# A nanobody against a Nitrospirota tetratricopeptide repeat protein

The target is a tetratricopeptide repeat protein from Nitrospirota, or possibly one domain of it.

Target sequence: MPNPRIEPLKKVLAIDPNDDVAWFGLGKAYMDDGNFEEAAKSLRQCVTVKPTYSAAYFALAQSLQKLNRLDECRTVCATGIDVSTKNGDAMVTKNLETLKLALGS

Starting nanobody, numbered sequentially along the chain: EVQLVESGGGLVQAGGFLRLSCELRGSISDNAIVAWFRQAPGKEREFVAGMARSIHYAEFVKGRFTISRDNAKSTVYLQMSSLKPEDTAIYFCARVDKTGGGYGLYVYFYWGRGTQVTVSS

In silico complex, binder last:
Amino acid sequence: MPNPRIEPLKKVLAIDPNDDVAWFGLGKAYMDDGNFEEAAKSLRQCVTVKPTYSAAYFALAQSLQKLNRLDECRTVCATGIDVSTKNGDAMVTKNLETLKLALGS
Amino acid sequence: EVQLVESGGGLVQAGGFLRLSCELRGSISDNAIVAWFRQAPGKEREFVAGMARSIHYAEFVKGRFTISRDNAKSTVYLQMSSLKPEDTAIYFCARVDKTGGGYGLYVYFYWGRGTQVTVSS
Repeated sequence: MPNPRIEPLKKVLAIDPNDDVAWFGLGKAYMDDGNFEEAAKSLRQCVTVKPTYSAAYFALAQSLQKLNRLDECRTVCATGIDVSTKNGDAMVTKNLETLKLALGS
Repeated sequence: EVQLVESGGGLVQAGGFLRLSCELRGSISDNAIVAWFRQAPGKEREFVAGMARSIHYAEFVKGRFTISRDNAKSTVYLQMSSLKPEDTAIYFCARVDKTGGGYGLYVYFYWGRGTQVTVSS
């Protein structure tokens, strides 16, 4: 059964396509459904409208890893580490560094 | 309880004008998201115009419609001009409430019953 949050989130994004929190929520809802292709699309929109959204880089990297899009995943990890470090989001930085190491070994 | 009551629909000739109104009853915040959607027979409900942090219009509007809000009257308007037969639909007012944040964001829509707009050629 599809996540019931998805359709309302899509509708609110039609009203306000610059709603970074809604893009993040949509991406996470797609991840919960195992729909990593749509999750990646939503999370890319999130970081496009809000490039400083630290948590979105980690969620995006996780989705790309699940899709085996590893070069993109490495790029997102590098950007996300820079962003989250500048924001002081130490847990996000650690998670991205761990993911990046798992890919690069 | 949130109630939305649309009015102002009707029959108009192509090129004409209409002003739709939506009275918002119940608890309303200054930053509530409000929008107009429409649904033609046999089609899905589609976004027309919305007022969130900024105003957004669907691409097909192309400057013909204006959304506005009068908080003192708790009313949202859709001023429609240069109407085309393709604009024929039931127009629904919506209020959107968001709760939580980030991973736990929930979005709730409250819909009116709609008002019919018919544009004859």

All structures here are modeled, and every effect on binding is a prediction rather than a measurement.

## CDR3 and CDR2 along a target helix and loop

The first variant is Y106→K, in the binder's CDR3, where the tyrosine rests against target R5. Relative to the incumbent (the best design so far, here the starting nanobody), predicted binding is essentially unchanged, and the change is not kept. K106 finds no lasting partner, while binder F109 gains target V12 and binder V107 loses target L9. The tyrosine's contact appears dispensable.

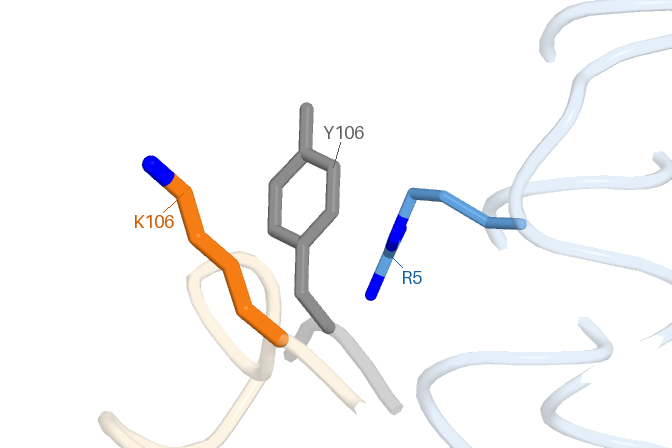
Y106→K near target R5, with the old side chain in gray, the new one in orange and the target in blue. The close-ups each come from a single predicted structure, whose polar contacts are dashed; the text follows the consensus of the predictions, so the two can differ.

V96→E replaces a CDR3 valine that lies against target V12. The predicted effect on binding is a large decrease, and V96 stays. The variant cannot be placed reliably on the target, so its contacts are unknown. A likely cause is the cost of stripping water from a carboxylate to set it against a nonpolar surface.

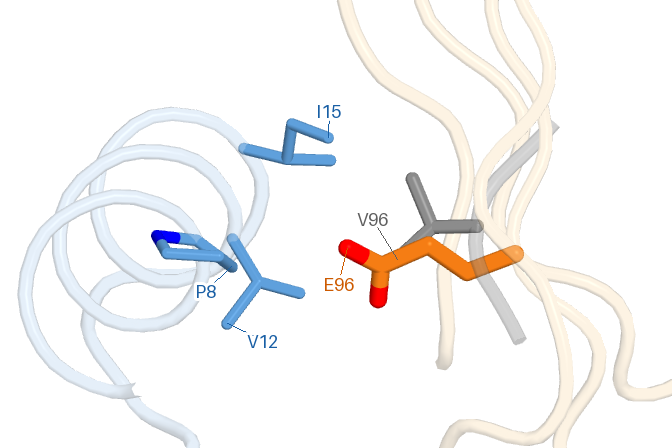
V96→E laid onto the earlier design's pose, with target P8, V12 and I15.

H56→N + K98→L alters two loops. In CDR2, H56 touches target I15 and P17; in CDR3, K98 forms a salt bridge with target D19. This variant is expected to keep roughly the incumbent's affinity and is not adopted. N56 hydrogen-bonds to the backbone of target I15, and L98 trades the salt bridge for contact with target V12. Binder F109 also reaches V12, while binder L105 and Y106 lose target L9 and R5, respectively. Gains and losses may cancel, but the two changes cannot be judged separately.

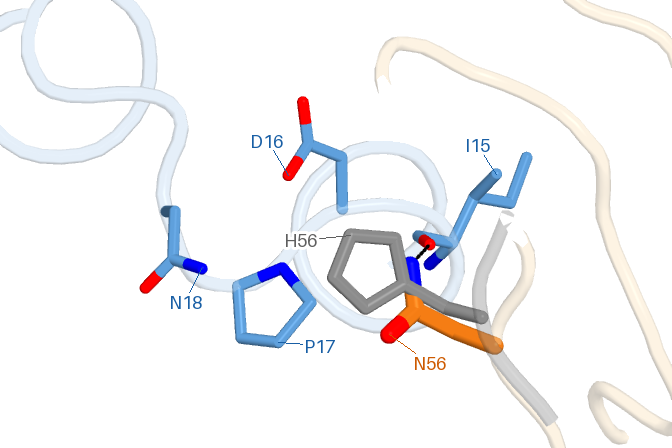
H56→N beside target I15, D16, P17 and N18.

## The surface from target P8 to D19

F109→S removes a CDR3 ring that covers target P8, K11 and I15. After this change, the binder is predicted to hold the target far more loosely than the incumbent does. No dependable bound arrangement emerges. Serine is probably too small and polar to replace a ring spread over several turns of helix, and F109 is retained.

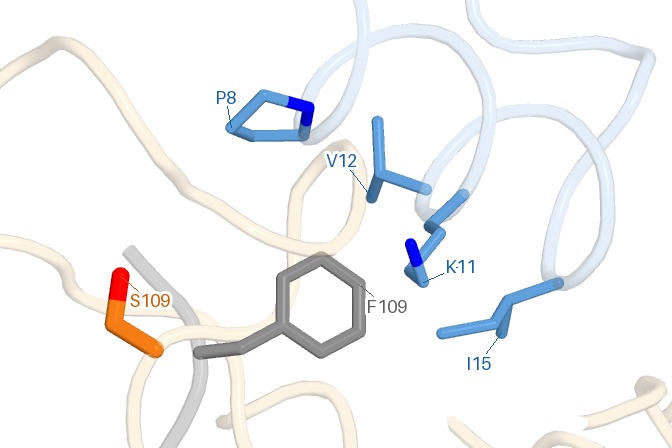
F109→S superimposed on the earlier design's pose, with target P8, K11, V12 and I15.

I33→R changes a CDR1 isoleucine that also meets target I15. Relative to the incumbent, modeled binding deteriorates sharply, so I33 remains. R33 gives up I15 and only grazes target D19, although binder F109 picks up target V12. A glancing approach to an opposite charge seems a poor exchange for snug contact between two aliphatic side chains.

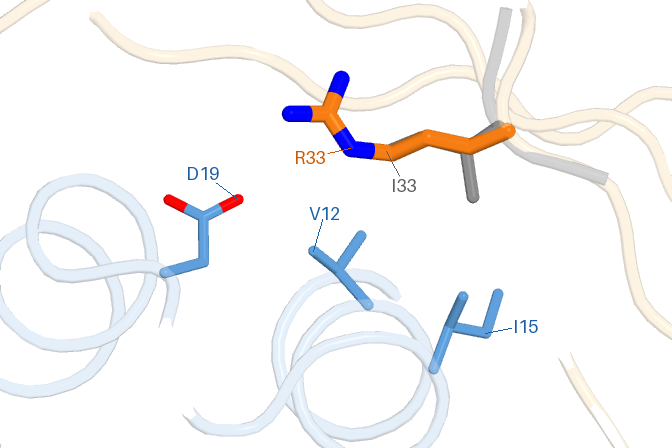
I33→R with target V12, I15 and D19.

K98→S shortens the CDR3 residue that pairs with target D19. The computed effect is a decrease in binding, and the lysine stays. S98 has no persistent contact with the target, and nothing else shifts. The simplest reading is that the salt bridge is useful and nothing here compensates for its loss.

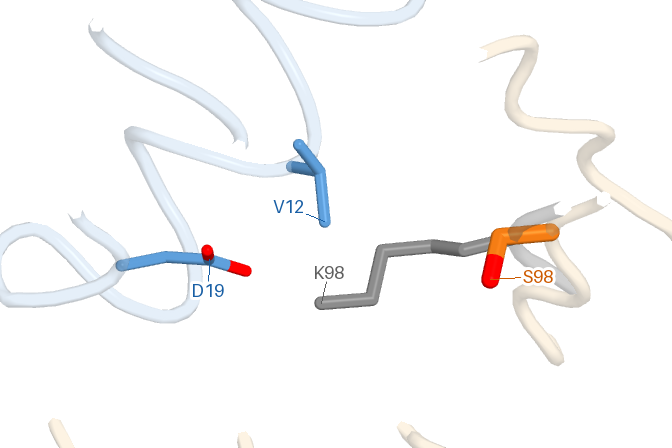
K98→S with target V12 and D19.

F109→Y adds a hydroxyl to the ring lying over target P8, K11 and I15. The variant is predicted to lose much of its affinity and is set aside. Y109 still touches P8 and K11 and hydrogen-bonds to the target backbone at P8 and V12, but it no longer meets I15. Accommodating the hydroxyl may displace the ring, and new hydrogen bonds need not repay the cost of burying a polar group.

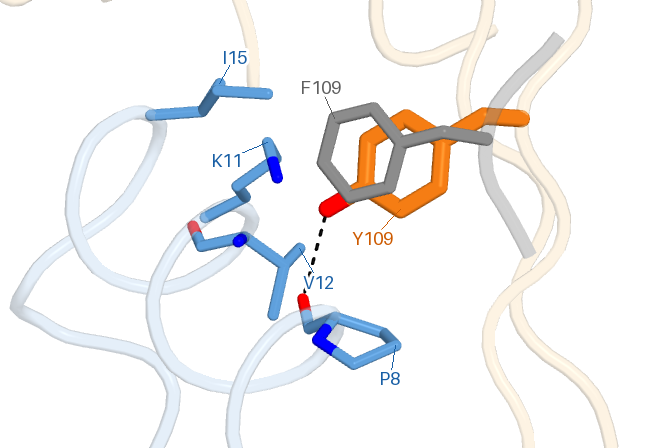
F109→Y among target P8, K11, V12 and I15.

## CDR2 and the middle of CDR3

H56→N + G104→E combines the change at the histidine touching target I15 and P17 with one at a CDR3 glycine that brushes target R5. With both in place, the binder is predicted to grip more tightly than the incumbent does, and this variant becomes the new incumbent. N56 again hydrogen-bonds to the backbone of target I15, E104 only skims R5, and binder Y103 gains contact with target F24. The hydrogen bond may help now that binder K98 is present, or the glutamate may be drawn toward R5. Neither change is tested alone, so the credit belongs to the pair.

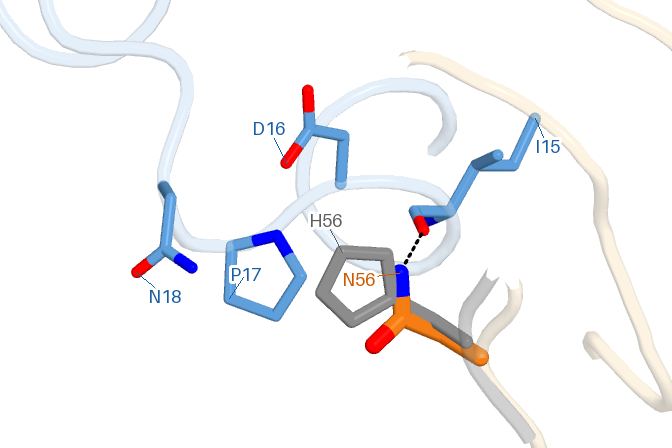
H56→N in this variant, with target I15, D16, P17 and N18.

G100→F puts a ring on a CDR3 glycine that has no regular target partner. Relative to the incumbent, predicted binding improves, and F100 is carried forward. The ring makes only marginal contact with target V21. Elsewhere, binder E104 settles against target R5 in a salt bridge, though it also nears the like-charged target D32, and binder Y103 loses target F24. Replacing a flexible glycine may favor a loop shape that serves other residues, so the benefit could be largely indirect.

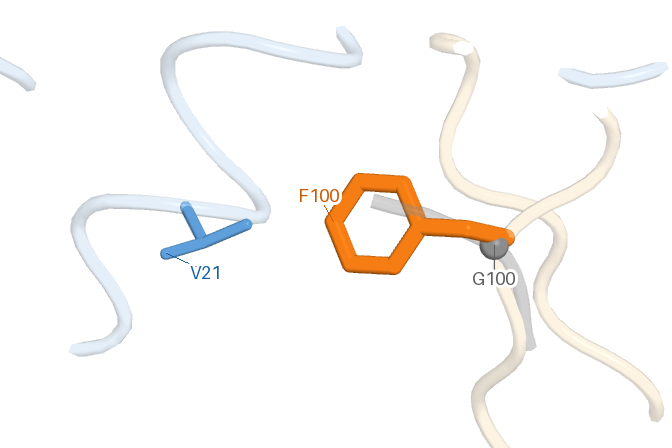
G100→F near target V21.

K98→M exchanges the lysine paired with target D19 for an uncharged chain of similar length. The modeled change in binding is a decrease, and K98 is kept. M98 leans on target V12, and binder R53 takes over the bridge to D19 while losing its hydrogen bond to the backbone of target N18. Binder V96 also loses V12, and the backbone of binder L105 loses its bond to target R5. Lysine seems to help hold this network together. Leucine was tolerated here earlier, but only alongside H56→N, which may have masked a cost.

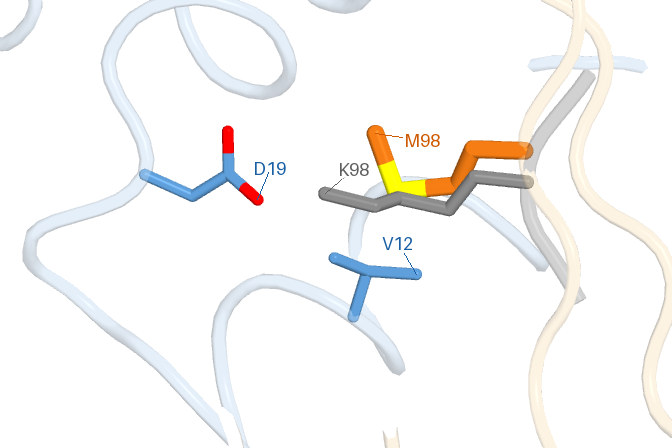
K98→M with target V12 and D19.

## CDR1 and the CDR3 stretch around position 100

A35→L + F100→V enlarges a CDR1 alanine in contact with target I15 and shrinks the ring beside target V21. This variant is expected to lose a great deal of affinity, and neither change is kept. Its position on the target is too uncertain for contacts to be read. Leucine may crowd a space that fits only a methyl group, but the loss of F100 could also contribute.

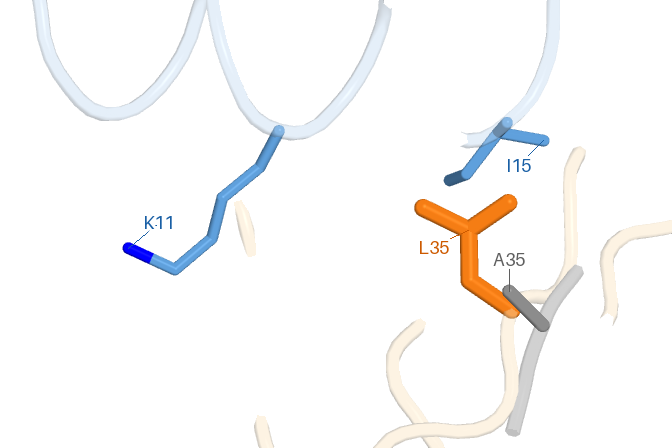
A35→L laid onto the earlier design's pose, with target K11 and I15.

T99→Y replaces a CDR3 threonine that makes no sustained contact with the target. Afterward, the binder is predicted to hold on about as tightly as the incumbent does, so T99 stays. Y99 finds no partner either, which suggests that the extra bulk lies clear of the interface.

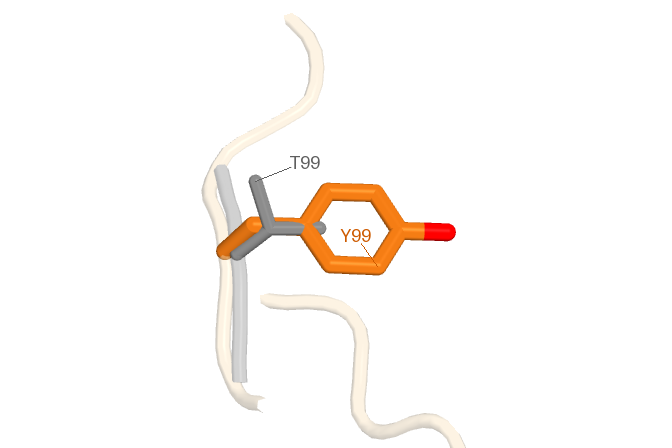
T99→Y, with no target residue close enough to be drawn.

G101→R changes a nearby glycine, likewise without a stable target contact. Relative to the incumbent, computed binding improves, and the variant takes its place. R101 forms no lasting interaction with the target, so the contacts do not explain the gain. An effect on loop flexibility or long-range electrostatics is possible.

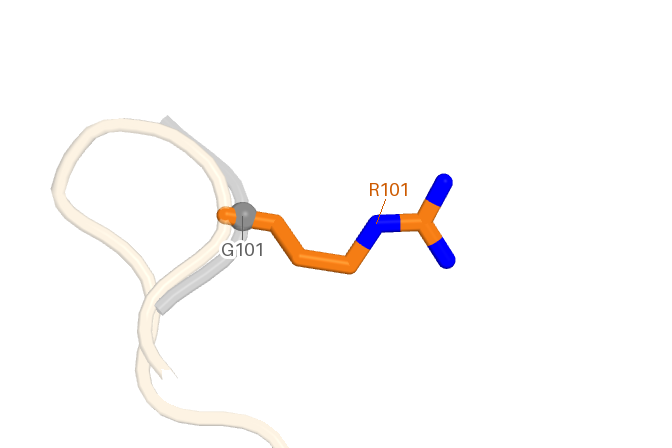
G101→R, with no target residue near enough to show.

## Binder positions 105, 109 and 53

L105→Y + F109→L alters two nonpolar CDR3 residues. L105 sits against target L9, V21 and A22, with its backbone hydrogen-bonded to target R5; F109 by now covers target P8, K11, V12 and I15. The predicted effect is a large decrease in binding, and the incumbent stands. Y105 preserves the leucine's contacts, whereas L109 keeps P8 and K11 but loses V12 and I15. This points to position 109, in line with the other changes there, although a cost from Y105 cannot be excluded.

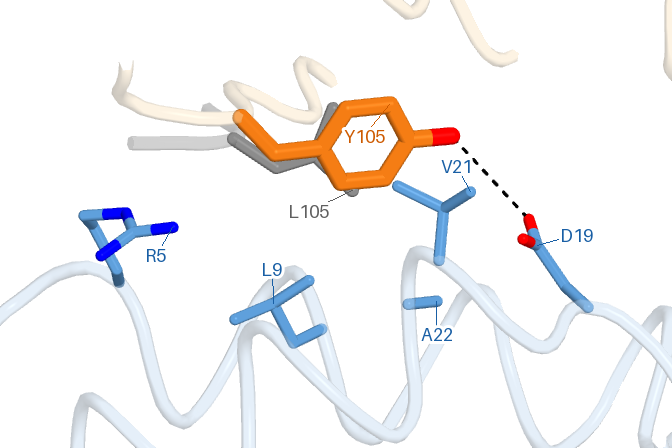
L105→Y with target R5, L9, D19, V21 and A22.

F109→D puts a short acid in place of the ring spanning target P8, K11, V12 and I15. The variant is predicted to suffer a large loss of affinity and is dropped. D109 forms a salt bridge with K11 but keeps none of the ring's packing; binder F37 also loses K11, and binder V96 loses V12. An ion pair apparently cannot substitute for broad nonpolar coverage.

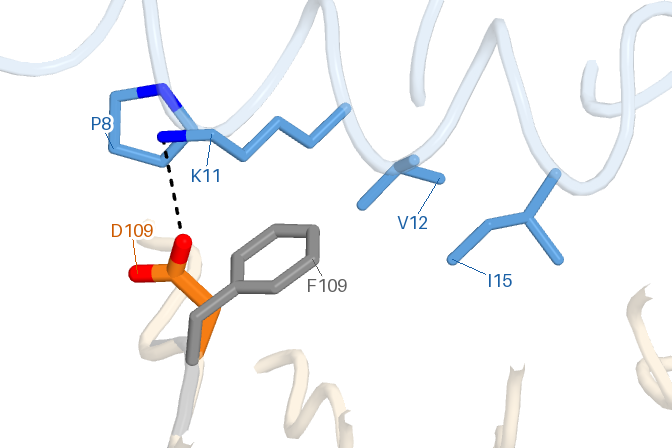
F109→D among target P8, K11, V12 and I15.

L105→P replaces the leucine that contacts target L9, V21 and A22 and bonds through its backbone to target R5. After this change, the modeled binder holds on more loosely than the incumbent does, and L105 remains. P105 touches target V21, F24 and G25, and the backbone bond is gone. Binder E104 stops resting on R5 and forms a salt bridge with target K28, while binder R53 gains one with target D20. Proline restricts the backbone and lacks an amide hydrogen, so it probably reshapes the loop at a cost these new pairs do not cover.

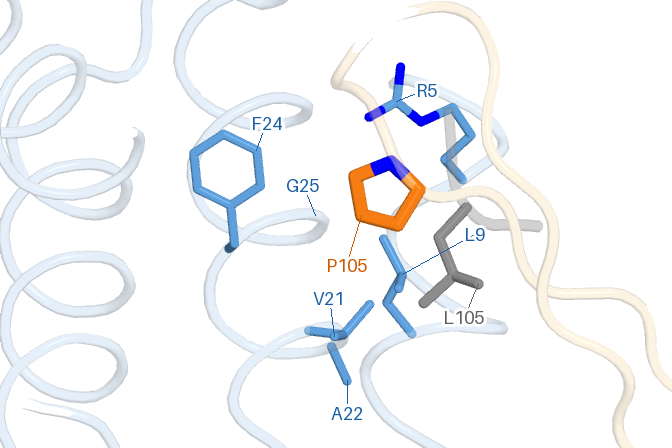
L105→P with target R5, L9, V21, A22, F24 and G25.

R53→Y changes the CDR2 arginine that forms a salt bridge with target D16 and hydrogen-bonds to the backbone of target N18. The variant is expected to keep about the same affinity and does not displace the incumbent. Y53 has only a faint contact with D16, and binder F37 loses target K11. The arginine's polar bonds may be worth little on balance, as is common where water competes for the same groups.

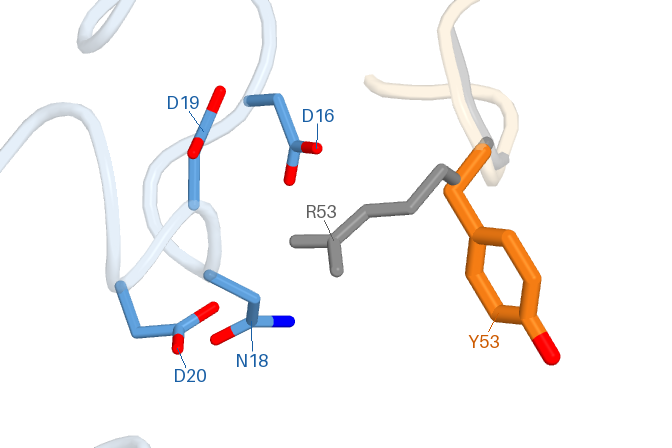
R53→Y with target D16, N18, D19 and D20.

## The interface as a whole

The best design carries H56→N + G100→F + G101→R + G104→E. It is predicted to bind far better than the starting nanobody, and its interface is modeled with confidence.

Final sequence: EVQLVESGGGLVQAGGFLRLSCELRGSISDNAIVAWFRQAPGKEREFVAGMARSINYAEFVKGRFTISRDNAKSTVYLQMSSLKPEDTAIYFCARVDKTFRGYELYVYFYWGRGTQVTVSS

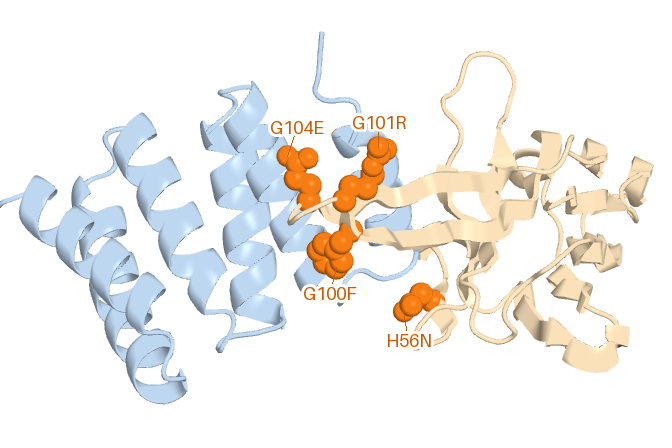
The whole final complex, with the target in pale blue, the binder in pale orange and the side chains that differ from the start as orange spheres.

The predictions favor a close nonpolar fit over the target helix bearing P8, L9, V12 and I15. Binder I33, A35, F37, F47 and F109 surround I15, while V96 and V107 join F109 over V12. Position 109 favors phenylalanine over every replacement tried, even tyrosine. Positions 33 and 96 favor their aliphatic residues over the charged ones tested, and position 35 probably needs to stay small. Binder L105 extends the nonpolar contact to target V21 and A22 while its backbone bonds to target R5.

Around this core, the predictions favor binder K98 opposite target D19, and N56 together with E104, facing the target's I15 backbone and R5, respectively. They also prefer F100 and R101 to glycines in CDR3, although these make little or no direct contact. Binder positions 53, 99 and 106 each tolerate the one change tried. The models argue against a proline at 105, against giving up the lysine at 98 without compensation, and above all against charged or polar groups in the nonpolar core, even when they offer a new hydrogen bond or salt bridge.